Side-chain swaps in a nanobody against a cyanobacterial HEPN domain protein

The starting design was a nanobody modelled against a largely helical patch of a HEPN domain-containing protein from Cyanophyceae. Every structure and binding outcome here was computed, and none was checked by experiment.

Target sequence: MTDDQKNLLEKARESLAAAELLFSHGYFSTAASRAYYAMFYIASAFVEGDGQSFSSHAAIISTFGRDFANRDRVPRHLHRYLLDAQTIRHQADYAPISNLSPELTRSLLQQAQEFIRPLARITPL

Starting nanobody: QVQLVETGGGLVQPGGSLRLSCTASGFTFSTAIMTWYRQAPGKQRELVAVIMSGGDTTNYTDSVRGRFTISRDNTKNMVYLQMNSLKPEDTAVYYCNVYNSSSWGQGTQVTVSS

Folding the sequences together gives this model.
Amino acid sequence: MTDDQKNLLEKARESLAAAELLFSHGYFSTAASRAYYAMFYIASAFVEGDGQSFSSHAAIISTFGRDFANRDRVPRHLHRYLLDAQTIRHQADYAPISNLSPELTRSLLQQAQEFIRPLARITPL
Amino acid sequence: QVQLVETGGGLVQPGGSLRLSCTASGFTFSTAIMTWYRQAPGKQRELVAVIMSGGDTTNYTDSVRGRFTISRDNTKNMVYLQMNSLKPEDTAVYYCNVYNSSSWGQGTQVTVSS
């Protein structure tokens, strides 16, 4: 694992911890945003492992889908989790008045927790 | 345009079961996060259940957890709500929706009465 991958993993763990804390205090929209970033940083770590770097969230998410999920290098549902999270985060960040339901936010947290679990199995490629 | 058609409501006794169905069109169903809501007389519409786009993650409001099960069939563009151990407090009009949509179907009435 590269130093950049290690840094992305730490950012992911911090983001998930922040999401859980925000959720426990009723800040559901902000928790959803942190849960998205937890998954996004993991996807970035996989893309970095192939020696690629992108400034765009869309490019990283697309590359994660194409080169990892679609190639069975990670479970295919992880790309779907990231896409759902992106949809929820986009709506949470741009709605004029928004506080997501606790049920939807809990679903996203559960997906972020499952997203991080394969991290213990990252093999340098 | 989003179109939602709910079916399967009816009159049942306490402890009974019903299965609600929702046919959805006018959007890409397989990537949508789907929900069930209910509205009892004189109350605000409340979220009951949510199912993520892949069908593998679900959550419920506390009052129905363990009794209701949301599911989906992405090949048929259908969402379901299996309601078991029904209580009079579950009496409401039930609506499905795609998350964050302002379009609503007519809903389906569920009445739980002895």

Numbering runs sequentially along each chain, with no antibody scheme. CDR2 supplied most of the contact, with V50, M52, S53, T57 and N59 spread across target residues including D84, E103, L104, S107 and Q111. I33 in CDR1 rested on target D84 and I88, and Y99 in CDR3 on target L100 and L104. In the framework, L47 lay against target E103, while R65 sat near the like-charged target R106. Below, the parent means the best design at that point.

The first mutant changed S to R at position 53 and N to Q at position 59. S53 had hydrogen bonded to target D84, while N59 had lain against target E103 and R106 and bonded to S107 and Q110. The predicted interaction suffered badly, and no reliable pose emerged. Longer side chains may have overshot these close polar partners, though either swap could be responsible.

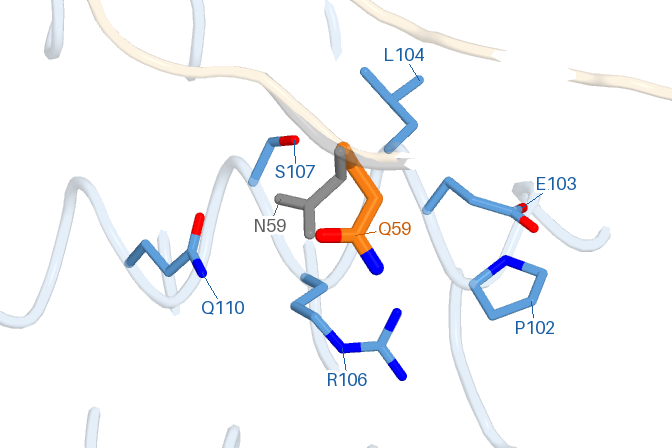
N to Q at 59, overlaid on the parent's pose near target E103, R106, S107 and Q110, with the old side chain gray, the new one orange and target residues blue. The close-ups each come from a single predicted structure, whose polar contacts are dashed; the text counts only contacts that most of the models share.

Next came T to D at position 31, N to D at 59 and Y to S at 99. T31 had grazed target D84, N59 had bonded to target S107 and Q110, and Y99 had covered the target leucines. For predicted binding, the combination was strongly detrimental, leaving the placement uncertain. Losing the ring and putting an acid beside target E103 were both plausible costs.

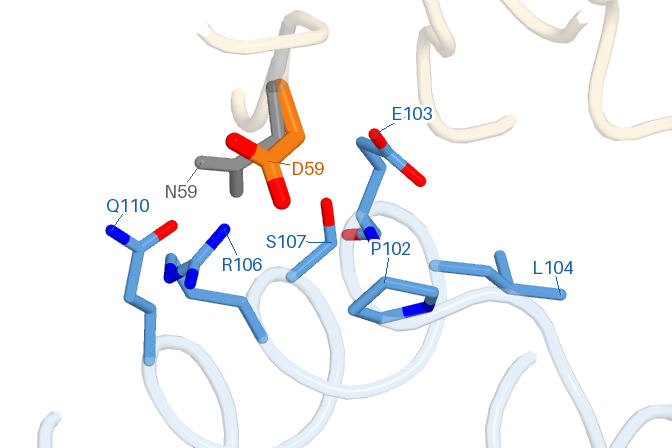
N to D at 59, overlaid on the parent's pose near target E103, S107 and Q110.

Y to F at position 99 removed only the hydroxyl from the ring touching target L100 and L104. According to the prediction, this mutant bound better, and it became the parent. F99 kept both leucines and added target T87, I88 and Q91. Binder N100 gained a hydrogen bond to target Q91, although M52 left target L104. The less polar ring probably settled more easily into this mostly hydrophobic patch.

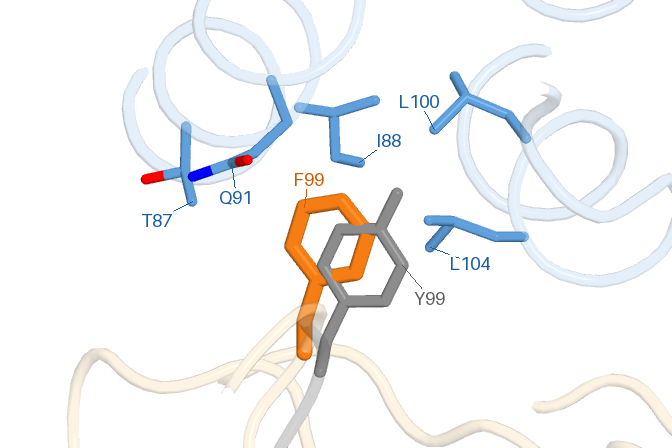
Y to F at 99, with target T87, I88, Q91, L100 and L104.

The following mutant combined T to D at position 31, N to Q at 100 and S to N at 101. T31 had skimmed target D84, N100 had bonded to target Q91, and S101 had lacked a stable partner. Put simply, the modelled binder stuck more tightly, and all three swaps were carried forward. D31 formed a salt bridge with target R80, and S53 bonded to that arginine too. Q100 kept the amide's bond, while N101 stayed unengaged. The charge pair was the likeliest explanation, but it was not tested alone.

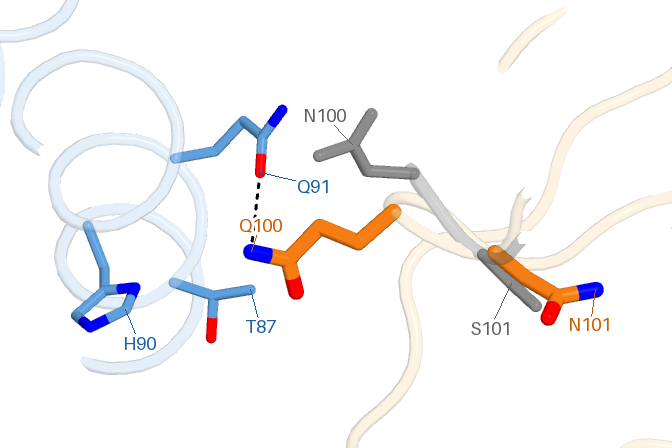
N to Q at 100 and S to N at 101, with target T87, H90 and Q91.

I to L at position 33 was then joined by T to N at 57 and N to D at 59. I33 had rested on target D84 and I88, T57 on target S107 and Q111, and N59 between target E103 and Q110. Predicted affinity fell far below the parent's, with no dependable pose. Aspartate lacks asparagine's donor group, which may have mattered, as may the altered shapes at 33 and 57.

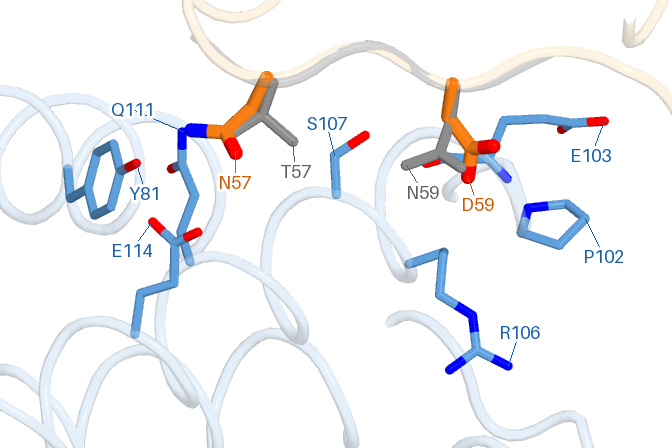
N to D at 59 and T to N at 57, overlaid on the parent's pose near target E103, S107 and Q111.

Another mutant carried V to N at position 50 and D to R at 56. V50 had pressed against target E103 and L104, and D56 against target Y81. The modelled interaction suffered heavily. N50 only brushed target L104, and R56 moved to target H77. L47 and T57 lost their packing, and binder D62 came near the like-charged target E103. Despite a new backbone bond between S30 and target R80, the interface seemed to loosen, perhaps because an amide suited the leucine poorly.

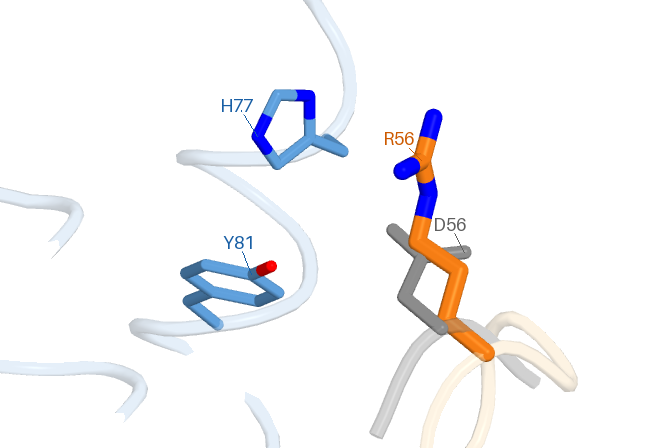
D to R at 56, with target H77 and Y81.

I to L at position 33, V to T at 50 and F to L at 99 altered residues that had covered target I88 and L104, among others. The set was very detrimental to computed binding, and the nanobody found no convincing position. Conservative as each swap looked, together they may have spoiled the hydrophobic fit.

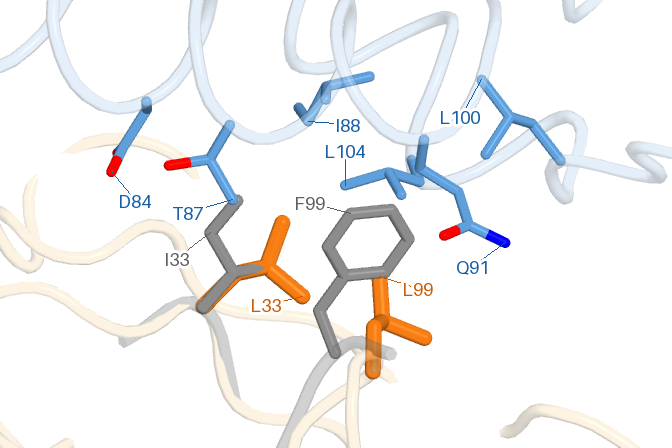
F to L at 99 and I to L at 33, overlaid on the parent's pose near target I88, L100 and L104.

I to L at position 33 also appeared with F to I at 99 and Q to R at 100. I33 and F99 had shared target I88, and Q100 had bonded to target Q91. The prediction had this mutant binding far worse than the parent, without a trustworthy pose. Isoleucine may have been a poor stand-in for a broad, flat ring, but the swaps could not be separated.

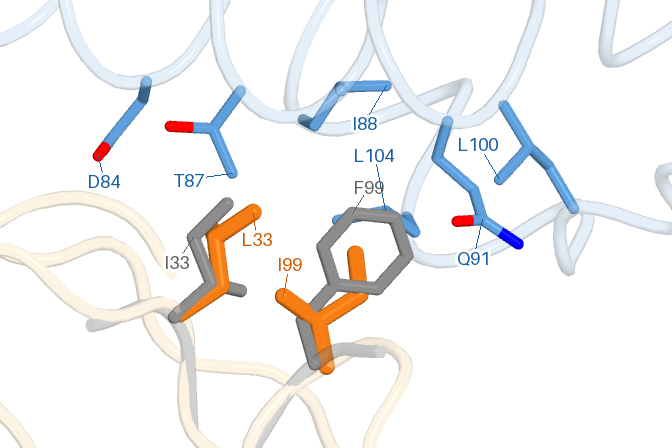
F to I at 99 and I to L at 33, overlaid on the parent's pose near target I88, Q91 and L104.

I to V at position 33 trimmed the residue on target D84 and I88, while N to D at 59 charged the one bonded to target S107 and Q110. In short, the binder was expected to stick much less tightly, and its placement was unresolved. Every mutant with D59 had fared this way, consistent with repulsion from target E103, though other swaps always accompanied it.

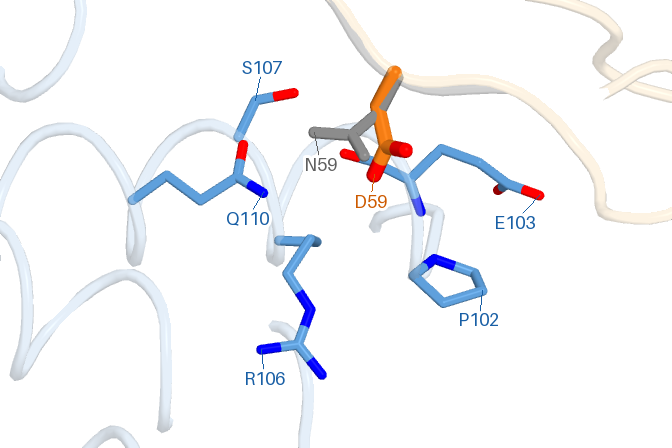
N to D at 59, overlaid on the parent's pose near target E103, R106 and S107.

N to R at position 59 was tried alone, replacing the amide that touched target E103, R106, S107 and Q110. Computed affinity was greatly diminished, and no credible pose remained. Arginine might have paired with target E103, but it was bulky and had target R106 for a neighbor. The site apparently preferred a compact, neutral amide to either charge.

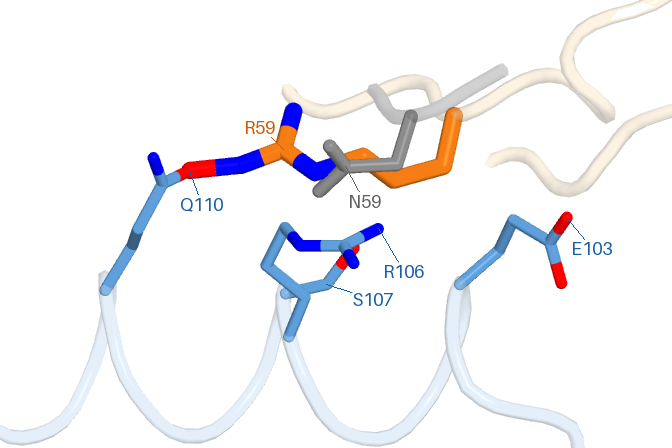
N to R at 59, with target E103, R106, S107 and Q110.

M to L at position 52 came with G to A at 54. M52 had lain across target D84, S107 and Q111, and G54 had just reached target R80 and D84. The interaction suffered severely in the model. L52 kept the same partners and A54 leaned on target R80, so the contacts did not explain the drop.

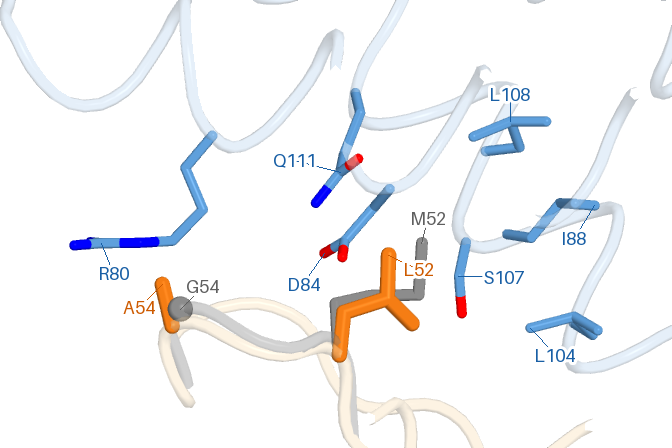
M to L at 52 and G to A at 54, with target R80, D84, S107 and Q111.

The next mutant had V to H at position 50, S to G at 53 and T to F at 57. V50 had touched target E103 and L104, S53 had bonded to target R80 and D84, and T57 to target Q111. For predicted binding, this was highly detrimental. H50 bonded to target S107, and F57 spread over target Y81, Q110, Q111 and E114. However, the side-chain bonds at 53 and 57 vanished, and N59 traded its usual bonds for one to the backbone of target E103. The added bulk seemingly could not replace that polar network.

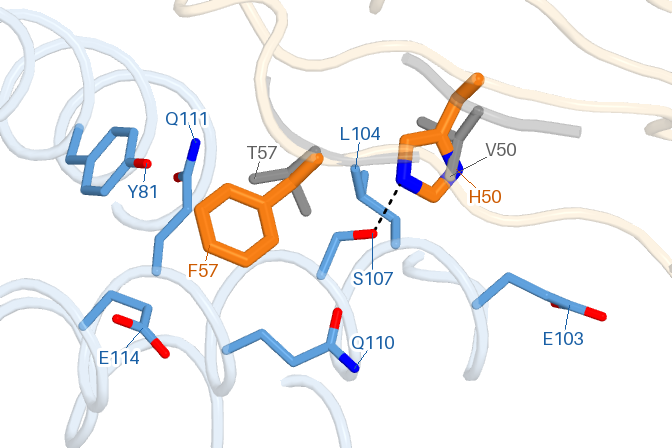
T to F at 57 and V to H at 50, with target Y81, L104, S107 and Q111.

N to T at position 59, on its own, shortened the residue spanning target E103, R106, S107 and Q110. By the prediction, the mutant bound much worse than the parent. T59 held on to target E103 and S107 but missed R106 and Q110, and S53 lost its bond to target R80. Being small and polar was apparently insufficient without asparagine's particular reach.

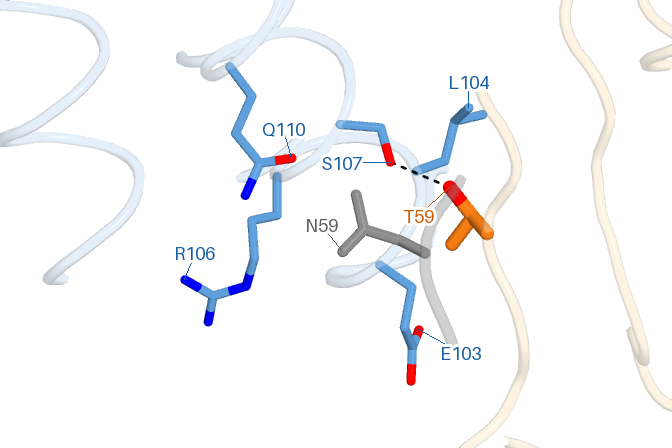
N to T at 59, with target E103, R106, S107 and Q110.

D to I at position 56 and F to H at 99 replaced the residue on target Y81 and the ring in the patch around target I88 and L104. Put simply, the binder was predicted to stick about as before, and the parent stayed. I56 shifted to target H77. H99 kept only target L104 for packing but took over Q100's bond to target Q91, while M52 regained target L104 and S53 leaned on target R80. These gains and losses may have cancelled.

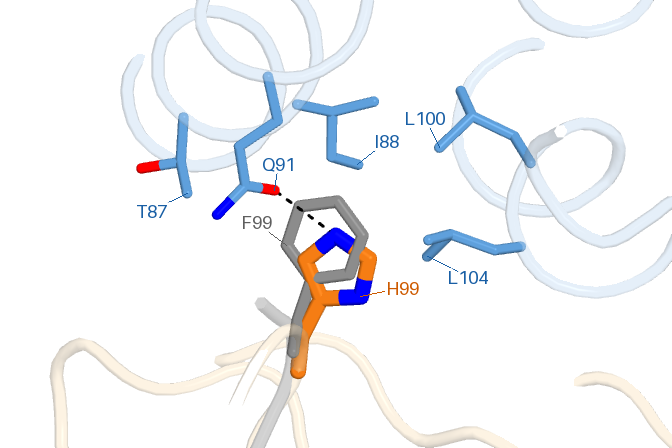
F to H at 99, with target T87, I88, Q91, L100 and L104.

D to R at position 31 was paired with M to L at 52. D31 had formed the salt bridge to target R80, and M52 had rested on target D84, S107 and Q111. Expected affinity dropped sharply, with no settled pose. Facing one arginine with another was a likely cause, although L52 had already appeared in a poor mutant.

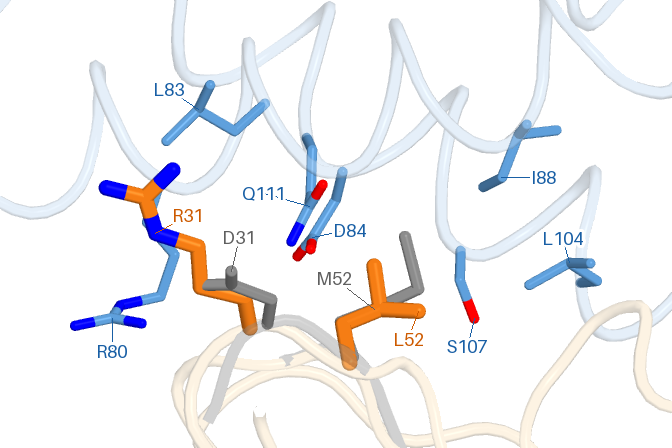
M to L at 52 and D to R at 31, with target R80, D84, S107 and Q111.

S to E at position 30 and A to G at 32 both fell in CDR1, where S30 had grazed target R80 and A32 had no lasting contact. The predicted interaction benefited, and this mutant became the parent. E30 made a backbone hydrogen bond with target R80, while G32 stayed out of contact. Glycine may have let the loop adjust, or the extra acid may have suited the nearby arginine, though it formed no salt bridge.

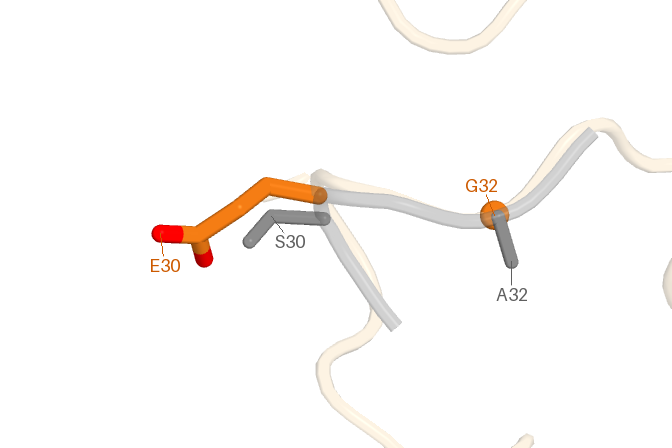
S to E at 30 and A to G at 32, with no target residue close enough to draw.

S to G at position 53 stripped the side chain from a residue bonded to target D84 through both hydroxyl and backbone. For modelled binding, this single swap was strongly detrimental. Only the backbone bond survived, suggesting that the hydroxyl was an important anchor, although a floppier loop could also have contributed.

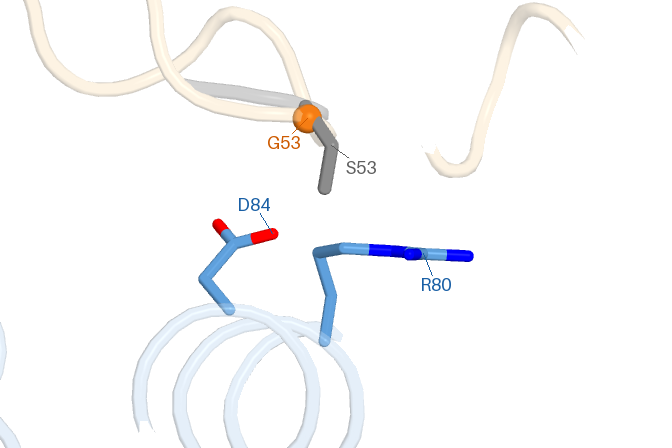
S to G at 53, with target R80 and D84.

M to L at position 52 was also combined with F to L at 99. In this parent both residues had touched target L104, with F99 also covering target T87, I88, Q91 and L100. According to the prediction, binding was far worse. L52 lost target L104, and L99 lost target T87 and L100. I33 picked up target T87, but the bonds from E30 to target R80 and Q100 to target Q91 disappeared. The leucines probably lacked the reach of methionine and the ring.

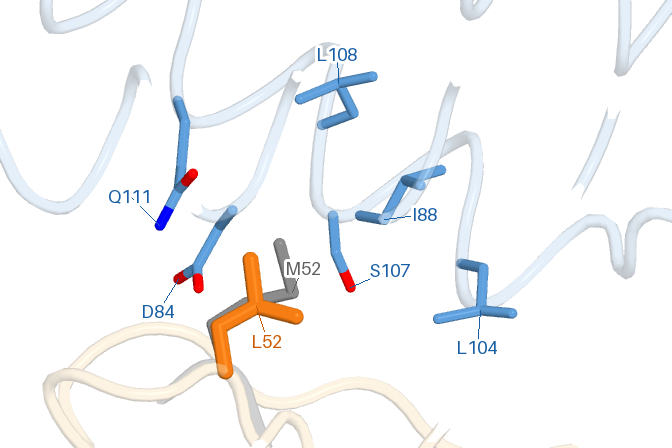
M to L at 52, with target D84, I88, L104, S107 and Q111.

The best design overall carried E30, D31, G32, F99, Q100 and N101. It had a confidently modelled interface and was predicted to bind far better than the start.

Final nanobody: QVQLVETGGGLVQPGGSLRLSCTASGFTFEDGIMTWYRQAPGKQRELVAVIMSGGDTTNYTDSVRGRFTISRDNTKNMVYLQMNSLKPEDTAVYYCNVFQNSSWGQGTQVTVSS

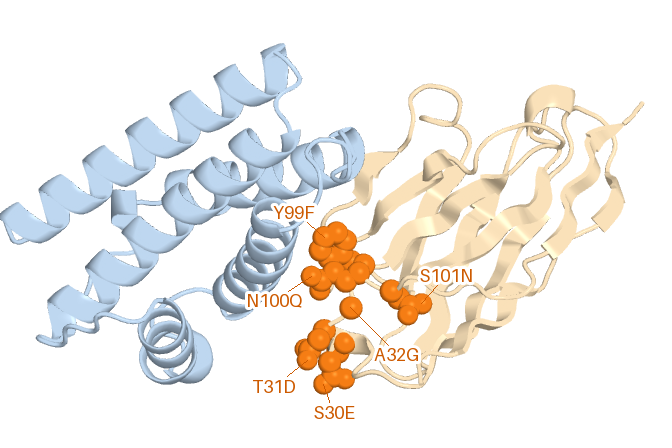
The final complex, with the target pale blue, the binder pale orange and side chains that differ from the start as orange spheres.

The predictions favored keeping CDR2 intact and refining the loops on either side. Its clearest needs were a small hydroxyl at 53 for target D84 and asparagine at 59 for target S107 and Q110. They also favored a ring at 99 over target I88, L100 and L104, with phenylalanine beating tyrosine and histidine tolerated in one pairing. On evidence from combined swaps only, they favored an acid at 31 facing target R80, E30 and G32 beside it, an amide at 100 for target Q91, and retaining I33, V50, M52 and T57. The changes to avoid were a different charge or length at 59, loss of the hydroxyl at 53, and probably a positive charge at 31 or a non-aromatic residue at 99.